# Side-chain edits in a minibinder against a GspE N-terminal domain protein

The target was the type II secretion system protein GspE N-terminal domain-containing protein from Verrucomicrobiota.

Target sequence: MRSNRLLGASLVERGLVTIEALDAANERFLELLSNASGEMRLSLLSILINEKQSLAEGKLMEYLVEEEGLGIIDVRNMEVPEELVSVTDRAECWATWTVPFDLVEDTRYLATAYYMSPAVRKFWEEKISGNIVWFAAPLETITDYLETQEAEEAKAAMVAN

Starting binder sequence: MNLAERLVKIIEKLAKQFGEYFADIKDGLLTYVFRFDDLLSEEEKKYLIKKIKEIKEKYDKLQ

The predicted pose of the binder on its target:
């Protein structure tokens, strides 16, 4: 199985998940994909944490704080600057489980559930010309934030009509 | 261009941008696409799933 290979490899290499658990999660991912519909949050990380419980999210957050030096943030509690929202591509946020949430001088602050994926980090580091400060975020907080933004945009479109 | 065709274009653009990294954004990208499920007909859903599988086959070989 090759879905989320870099994320999975990183989790196994750091001892956060066993290779057997990763294999089972990848198999489950393919099963869910074949039956996918509606409000499905199709995420390898969610399968590991929520469905299979093969990875404790608290352990992942602790690892990111202690070994990678990240802060932890809940973007749902943040007032994201409008100028940042207006230039942020939501498809890219969903694709990478990452949300830019602040811009101070030349520094962008990014919250991500997928820090363990080198591909996610590389995408944003190549896209943003200034400095980046990474924050770890629980997956649920990222998805809740993005869903709320979509709902607010839909409401604004209805009122403007 | 209907919604399914617009979504395929977004998926193809991102798949091309990520290239060898596509496997690491596939679940997030699919989650984004499924946000539109209520706006897609059953025909559009079938088309979209077919195109996603084709894109996966193309880019998963870059690993």

Nothing was measured in the laboratory, and all structures and outcomes here were computed predictions.

1. The edit Y21E replaced the binder's loop residue Tyr21, which lay against target Leu6, Ala119 and Lys122 and hydrogen-bonded to that lysine. Predicted binding strength was far lower than for the starting design. The variant could not be placed reliably on the target. A charged carboxylate may have been a poor match for the nonpolar leucine and alanine.

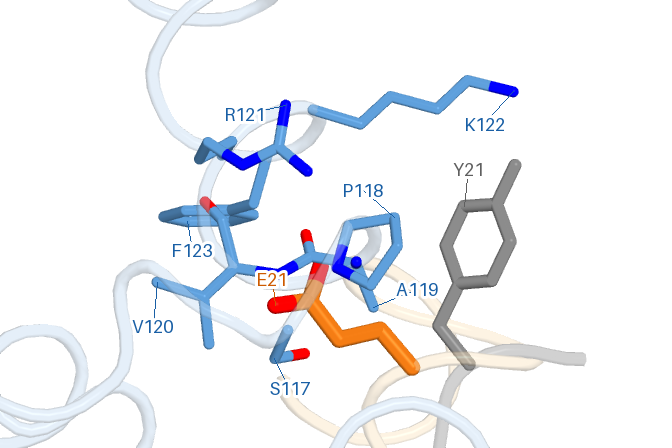
Y21E laid onto the earlier pose near target Ala119, Lys122 and Phe123, with the old side chain gray, the new one orange and target residues blue. In every panel, a dashed line is a polar contact in that particular model; some don't hold up in repeat predictions, and the text doesn't count them.

2. D24M changed Asp24 in the binder's second helix, which touched target Asn4, Leu6 and Ala119 and hydrogen-bonded to Asn4, Ser117 and the backbone of Leu6 and Leu7. This variant was expected to show far weaker binding than the starting design. No dependable complex emerged, probably because methionine could not reproduce the carboxylate's hydrogen bonds.

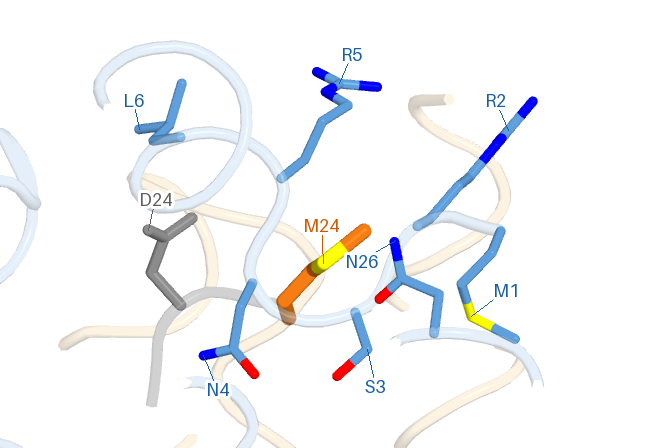
D24M laid onto the earlier pose beside target Asn4, Arg5 and Leu6.

3. A23L enlarged binder Ala23, a second-helix residue that rested on target Ser3 and shared a backbone hydrogen bond with Asn4. Predicted affinity was severely compromised relative to the starting design. The binder's position became uncertain, suggesting that a bulky hydrophobic group did not suit this polar target loop.

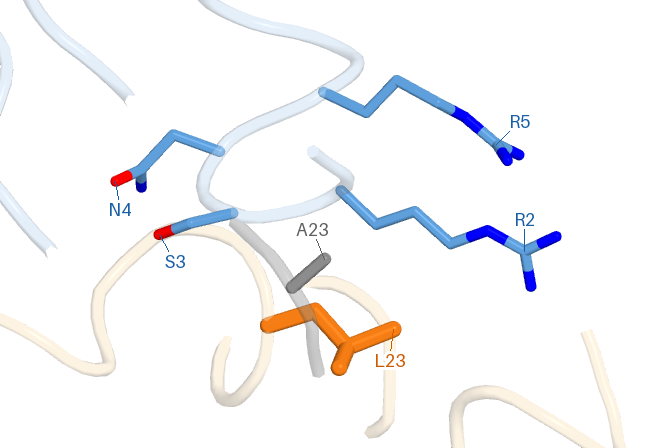
A23L laid onto the earlier pose beside target Ser3 and Asn4.

4. Y21F removed the hydroxyl from binder Tyr21, which hydrogen-bonded to target Lys122 and also contacted Leu6 and Ala119. With this edit, the complex was predicted to form far less readily than with the starting design. No convincing arrangement was found. The hydrogen bond may have mattered in this particular sequence, although there were no reliable new contacts to confirm it.

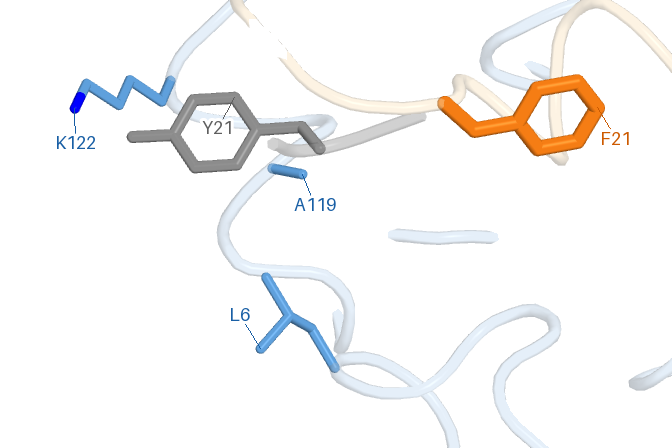
Y21F laid onto the earlier pose with target Leu6, Ala119 and Lys122.

5. D27W replaced Asp27 in the binder's second helix. The aspartate sat among target Phe29, Ser43, Trp97 and Tyr114, hydrogen-bonding to Trp97, Tyr114 and the Leu44 backbone. Following the edit, the binder was predicted to bind far more weakly than the starting design. It had no well-defined placement, perhaps because the indole was too large for this enclosed site.

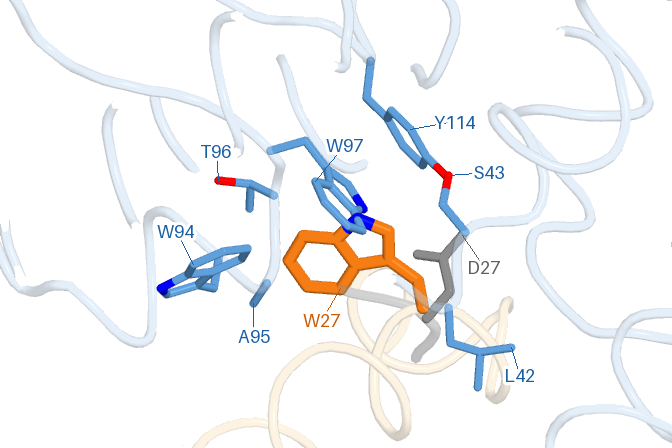
D27W laid onto the earlier pose among target Ser43, Trp97 and Tyr114.

6. L14Q put an amide in place of binder Leu14, which reached from the first helix to target Ala91 and Glu92. Computed binding strength was far below that of the starting design. The bound geometry was unresolved. Glutamine was plausibly too polar to replace leucine against this target helix.

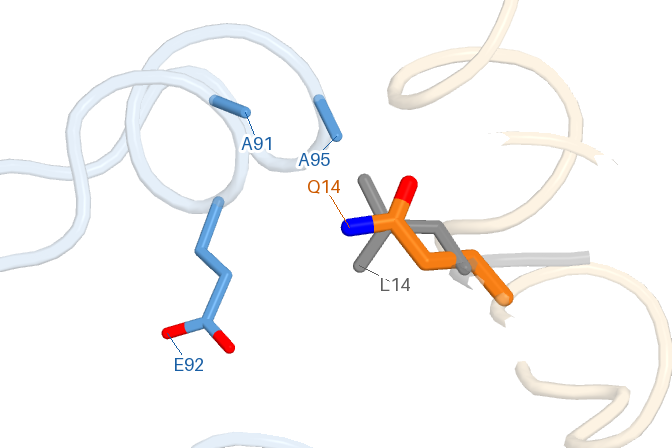
L14Q laid onto the earlier pose near target Ala91, Glu92 and Ala95.

7. G28Y added an aromatic side chain at binder Gly28, where the second helix only grazed target Leu42, Trp94, Ala95 and Trp97. The variant was expected to show much weaker binding than the starting design. It yielded no trustworthy complex. Glycine had probably allowed a close approach that left no room for a ring.

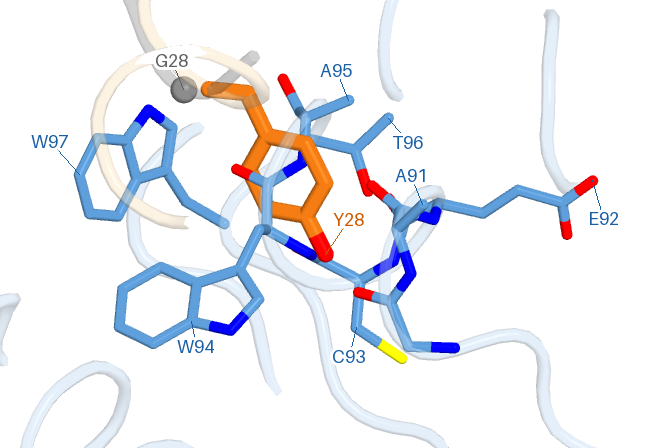
G28Y laid onto the earlier pose near target Trp94, Ala95 and Trp97.

8. D37Y replaced binder Asp37, a second-helix residue that touched target Gly38 and hydrogen-bonded to its backbone. Predicted affinity improved over the starting design, and this became the best design so far. The tyrosine only brushed Gly38. Binder Asp24 also lost its hydrogen bonds to target Leu7 and Ser117, and binder Leu30 left target Leu33. These contacts did not explain the gain.

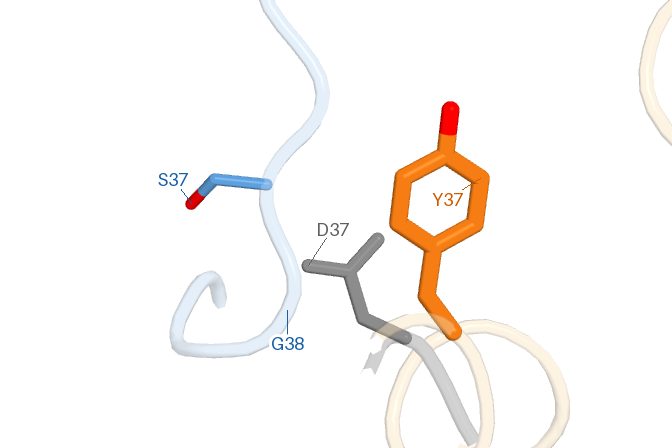
D37Y beside target Ser37 and Gly38.

9. With D37Y carried forward, D24W replaced binder Asp24, which now lay against target Leu6 and Ala119 and hydrogen-bonded to the Leu6 backbone. The complex was predicted to form far less readily than with the best design so far. No reliable binding mode remained. Like methionine, tryptophan presumably added bulk where the target backbone needed a compact hydrogen-bond acceptor.

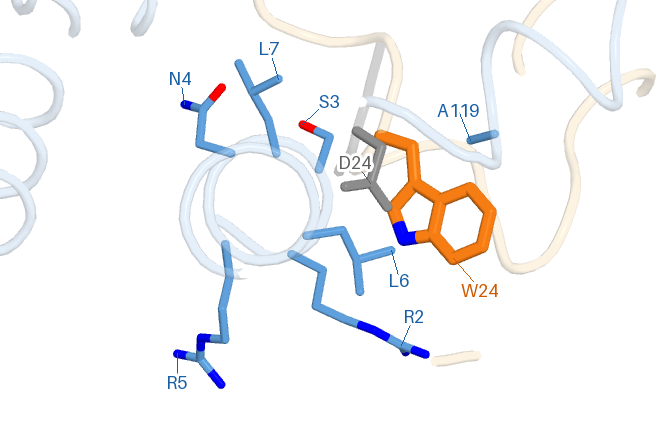
D24W near target Leu6, Leu7 and Ala119.

10. Y59K changed Tyr59 in the binder's third helix, which had no consistent contact with the target. Following the edit, the modelled binder bound more weakly than the best design so far. Lysine likewise made no lasting contact, but packing was lost between binder Gln17 and target Phe123, and between binder Asp27 and target Trp97. The effect may have been indirect, through the arrangement of the binder's helices.

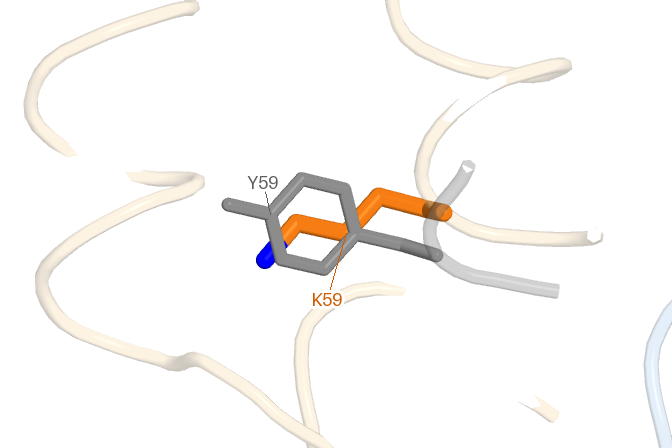
Y59K, with no target residue close enough to be drawn.

11. Y21I placed a branched aliphatic side chain at binder Tyr21, which now rested on target Leu6 and Ala119. Predicted binding strength was far lower than for the best design so far. Isoleucine kept the Ala119 contact but lost tyrosine's packing against Leu6 and also Lys122. Binder Asp27 lost its packing against target Trp97, although binder Asp24 regained hydrogen bonds to target Leu7 and Ser117. Branching close to the backbone may have suited this loop poorly.

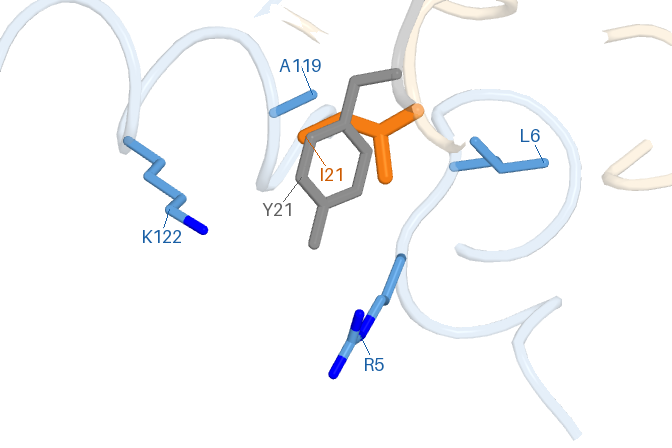
Y21I near target Leu6, Ala119 and Lys122.

12. A23D introduced a carboxylate at binder Ala23, by now only lightly touching target Ser3 and Asn4. The variant was expected to bind about on par with the best design so far and was not kept. Asp23 hydrogen-bonded to the Asn4 backbone through both its main chain and its side chain, while binder Gln17 lost contact with target Phe123. These changes may have offset each other.

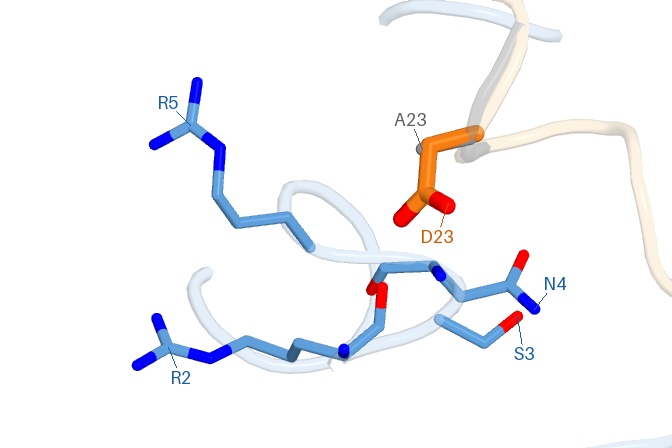
A23D beside target Ser3, Asn4 and Arg5.

13. A23S added a hydroxyl to the same binder alanine, which skimmed target Ser3 and Asn4. Predicted affinity improved over the best design so far, and A23S was carried forward with D37Y. Ser23 formed a main-chain hydrogen bond with the Asn4 backbone. A small, neutral, polar residue probably let the chains meet without leucine's bulk or aspartate's charge.

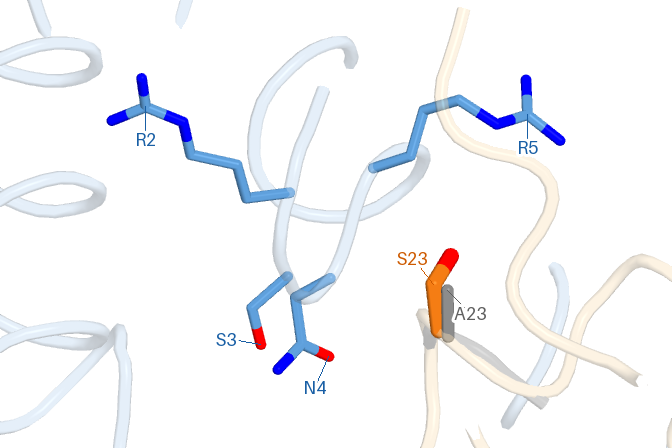
A23S beside target Ser3, Asn4 and Arg5.

14. Y21G removed the side chain of binder Tyr21, which still lay against target Leu6 and Ala119. The complex was predicted to form about as readily as with the best design so far, and tyrosine was retained. Glycine scarcely reached either residue, but binder Phe18 gained contact with Ala119, and binder Ser23 and Asp24 gained hydrogen bonds to the target backbone at Arg5 and Leu7, respectively. Other contacts disappeared, including a salt bridge from binder Lys13 to target Asp89. A more flexible loop may have let neighbors compensate for the missing ring.

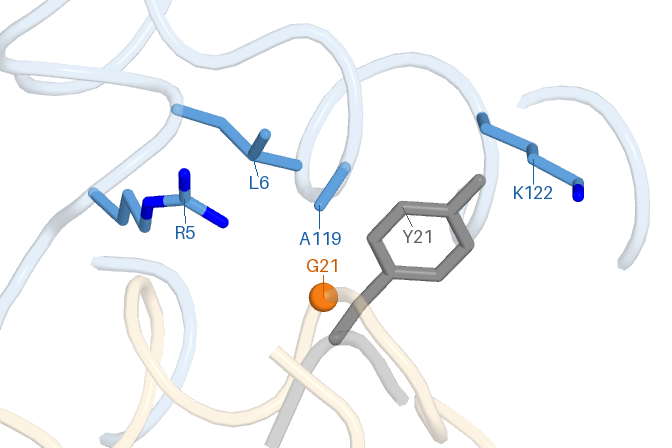
Y21G near target Arg5, Leu6 and Ala119.

15. L14I exchanged binder Leu14, then in contact with target Ala91, for its isomer. Following this edit, the binder was predicted to bind more weakly than the best design so far. Isoleucine touched both Ala91 and Glu92, so the contacts did not account for the decline. Its β-branch may have been less favorable in the helix.

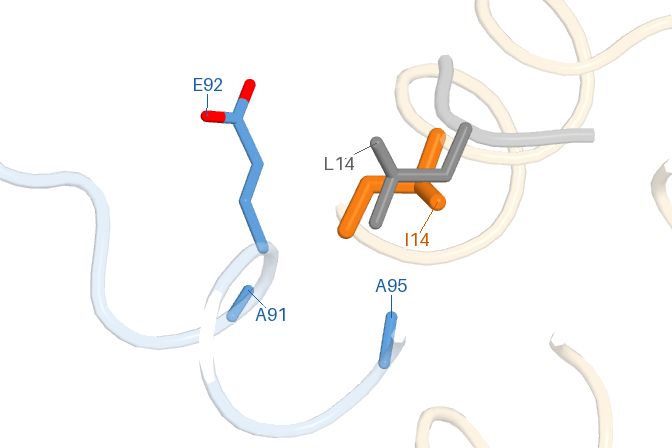
L14I near target Ala91, Glu92 and Ala95.

16. D24M was tried again, now alongside A23S and D37Y. Here binder Asp24 touched target Asn4, Leu6 and Ala119 and hydrogen-bonded to the backbone of Arg5 and Leu6. Computed binding strength was far lower than for the best design so far. The variant again lacked a credible placement, consistent with a continuing need for the aspartate's hydrogen bonds.

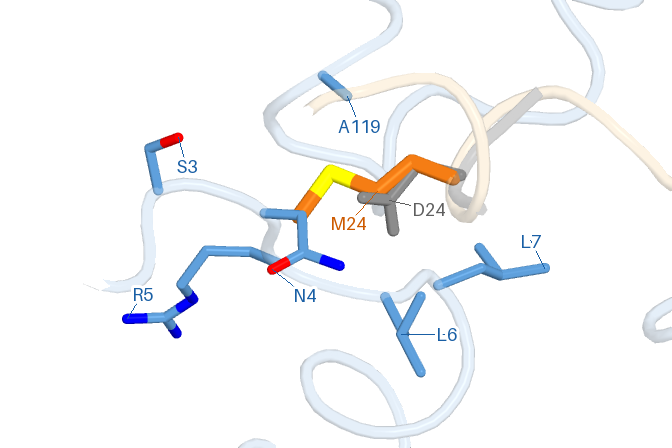
D24M among target Asn4, Arg5, Leu6 and Ala119.

17. D27G removed the side chain of binder Asp27, which contacted target Phe29, Ser43, Trp97 and Tyr114 and hydrogen-bonded to Asn4, Trp97, Tyr114 and the Leu44 backbone. The variant was expected to show stronger binding than the best design so far, and the edit was kept. Glycine only grazed target Phe29 and Leu42. Binder Asp24 recovered hydrogen bonds to target Leu7 and Ser117, and binder Phe18 replaced it against target Ala119, although binder Ser23 lost its main-chain bond to Asn4. Burying the carboxylate may have cost more than its hydrogen bonds repaid, and glycine would have avoided that cost without tryptophan's bulk.

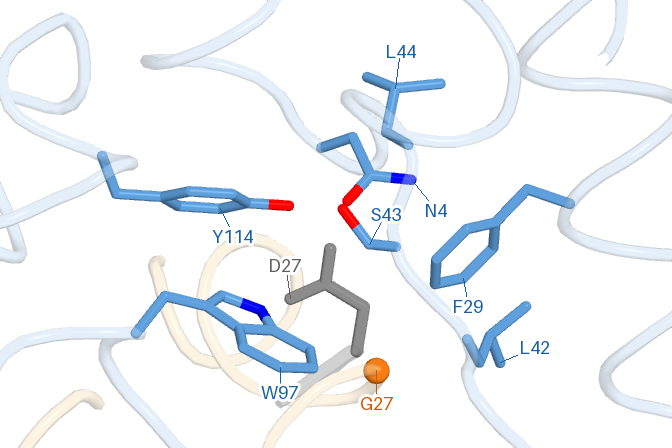
D27G among target Phe29, Leu42, Trp97 and Tyr114.

The best design overall combined A23S, D27G and D37Y. It was predicted to bind far better than the starting design, with a confidently modelled interface.

Final binder sequence: MNLAERLVKIIEKLAKQFGEYFSDIKGGLLTYVFRFYDLLSEEEKKYLIKKIKEIKEKYDKLQ

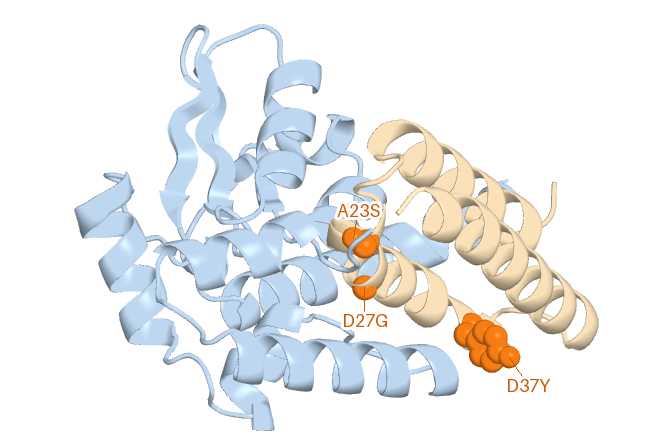
The whole final complex, with the target pale blue, the binder pale orange and the side chains changed by A23S, D27G and D37Y as orange spheres.

The predictions favored an interface carried mainly by the binder's second helix. Position 24 called for aspartate, which hydrogen-bonded to target Ser117 and the backbone from Arg5 to Leu7. Around it, small binder residues fared best: serine at 23 and glycine at 27 and 28. Leucine was preferred at 14, where it joined binder Gln17 and Phe18 against target Phe123. Binder Tyr21 covered target Leu6 and Ala119, and glycine was its only tolerated replacement among those tried, though the surrounding sequences differed. Tyrosine was also favored at binder positions 37 and 59, for reasons that direct contacts did not reveal.

Further along the second helix, binder Thr31 and Tyr32 lay against target Trp94, binder Phe34 met target Ala36, Ser37 and Met40, and binder Arg35 formed salt bridges with target Glu147 and Glu150. No edit tested those positions. The predictions argued against large hydrophobic or aromatic side chains at binder positions 23, 24, 27 and 28, against glutamine or isoleucine at 14, and against glutamate, phenylalanine or isoleucine at 21.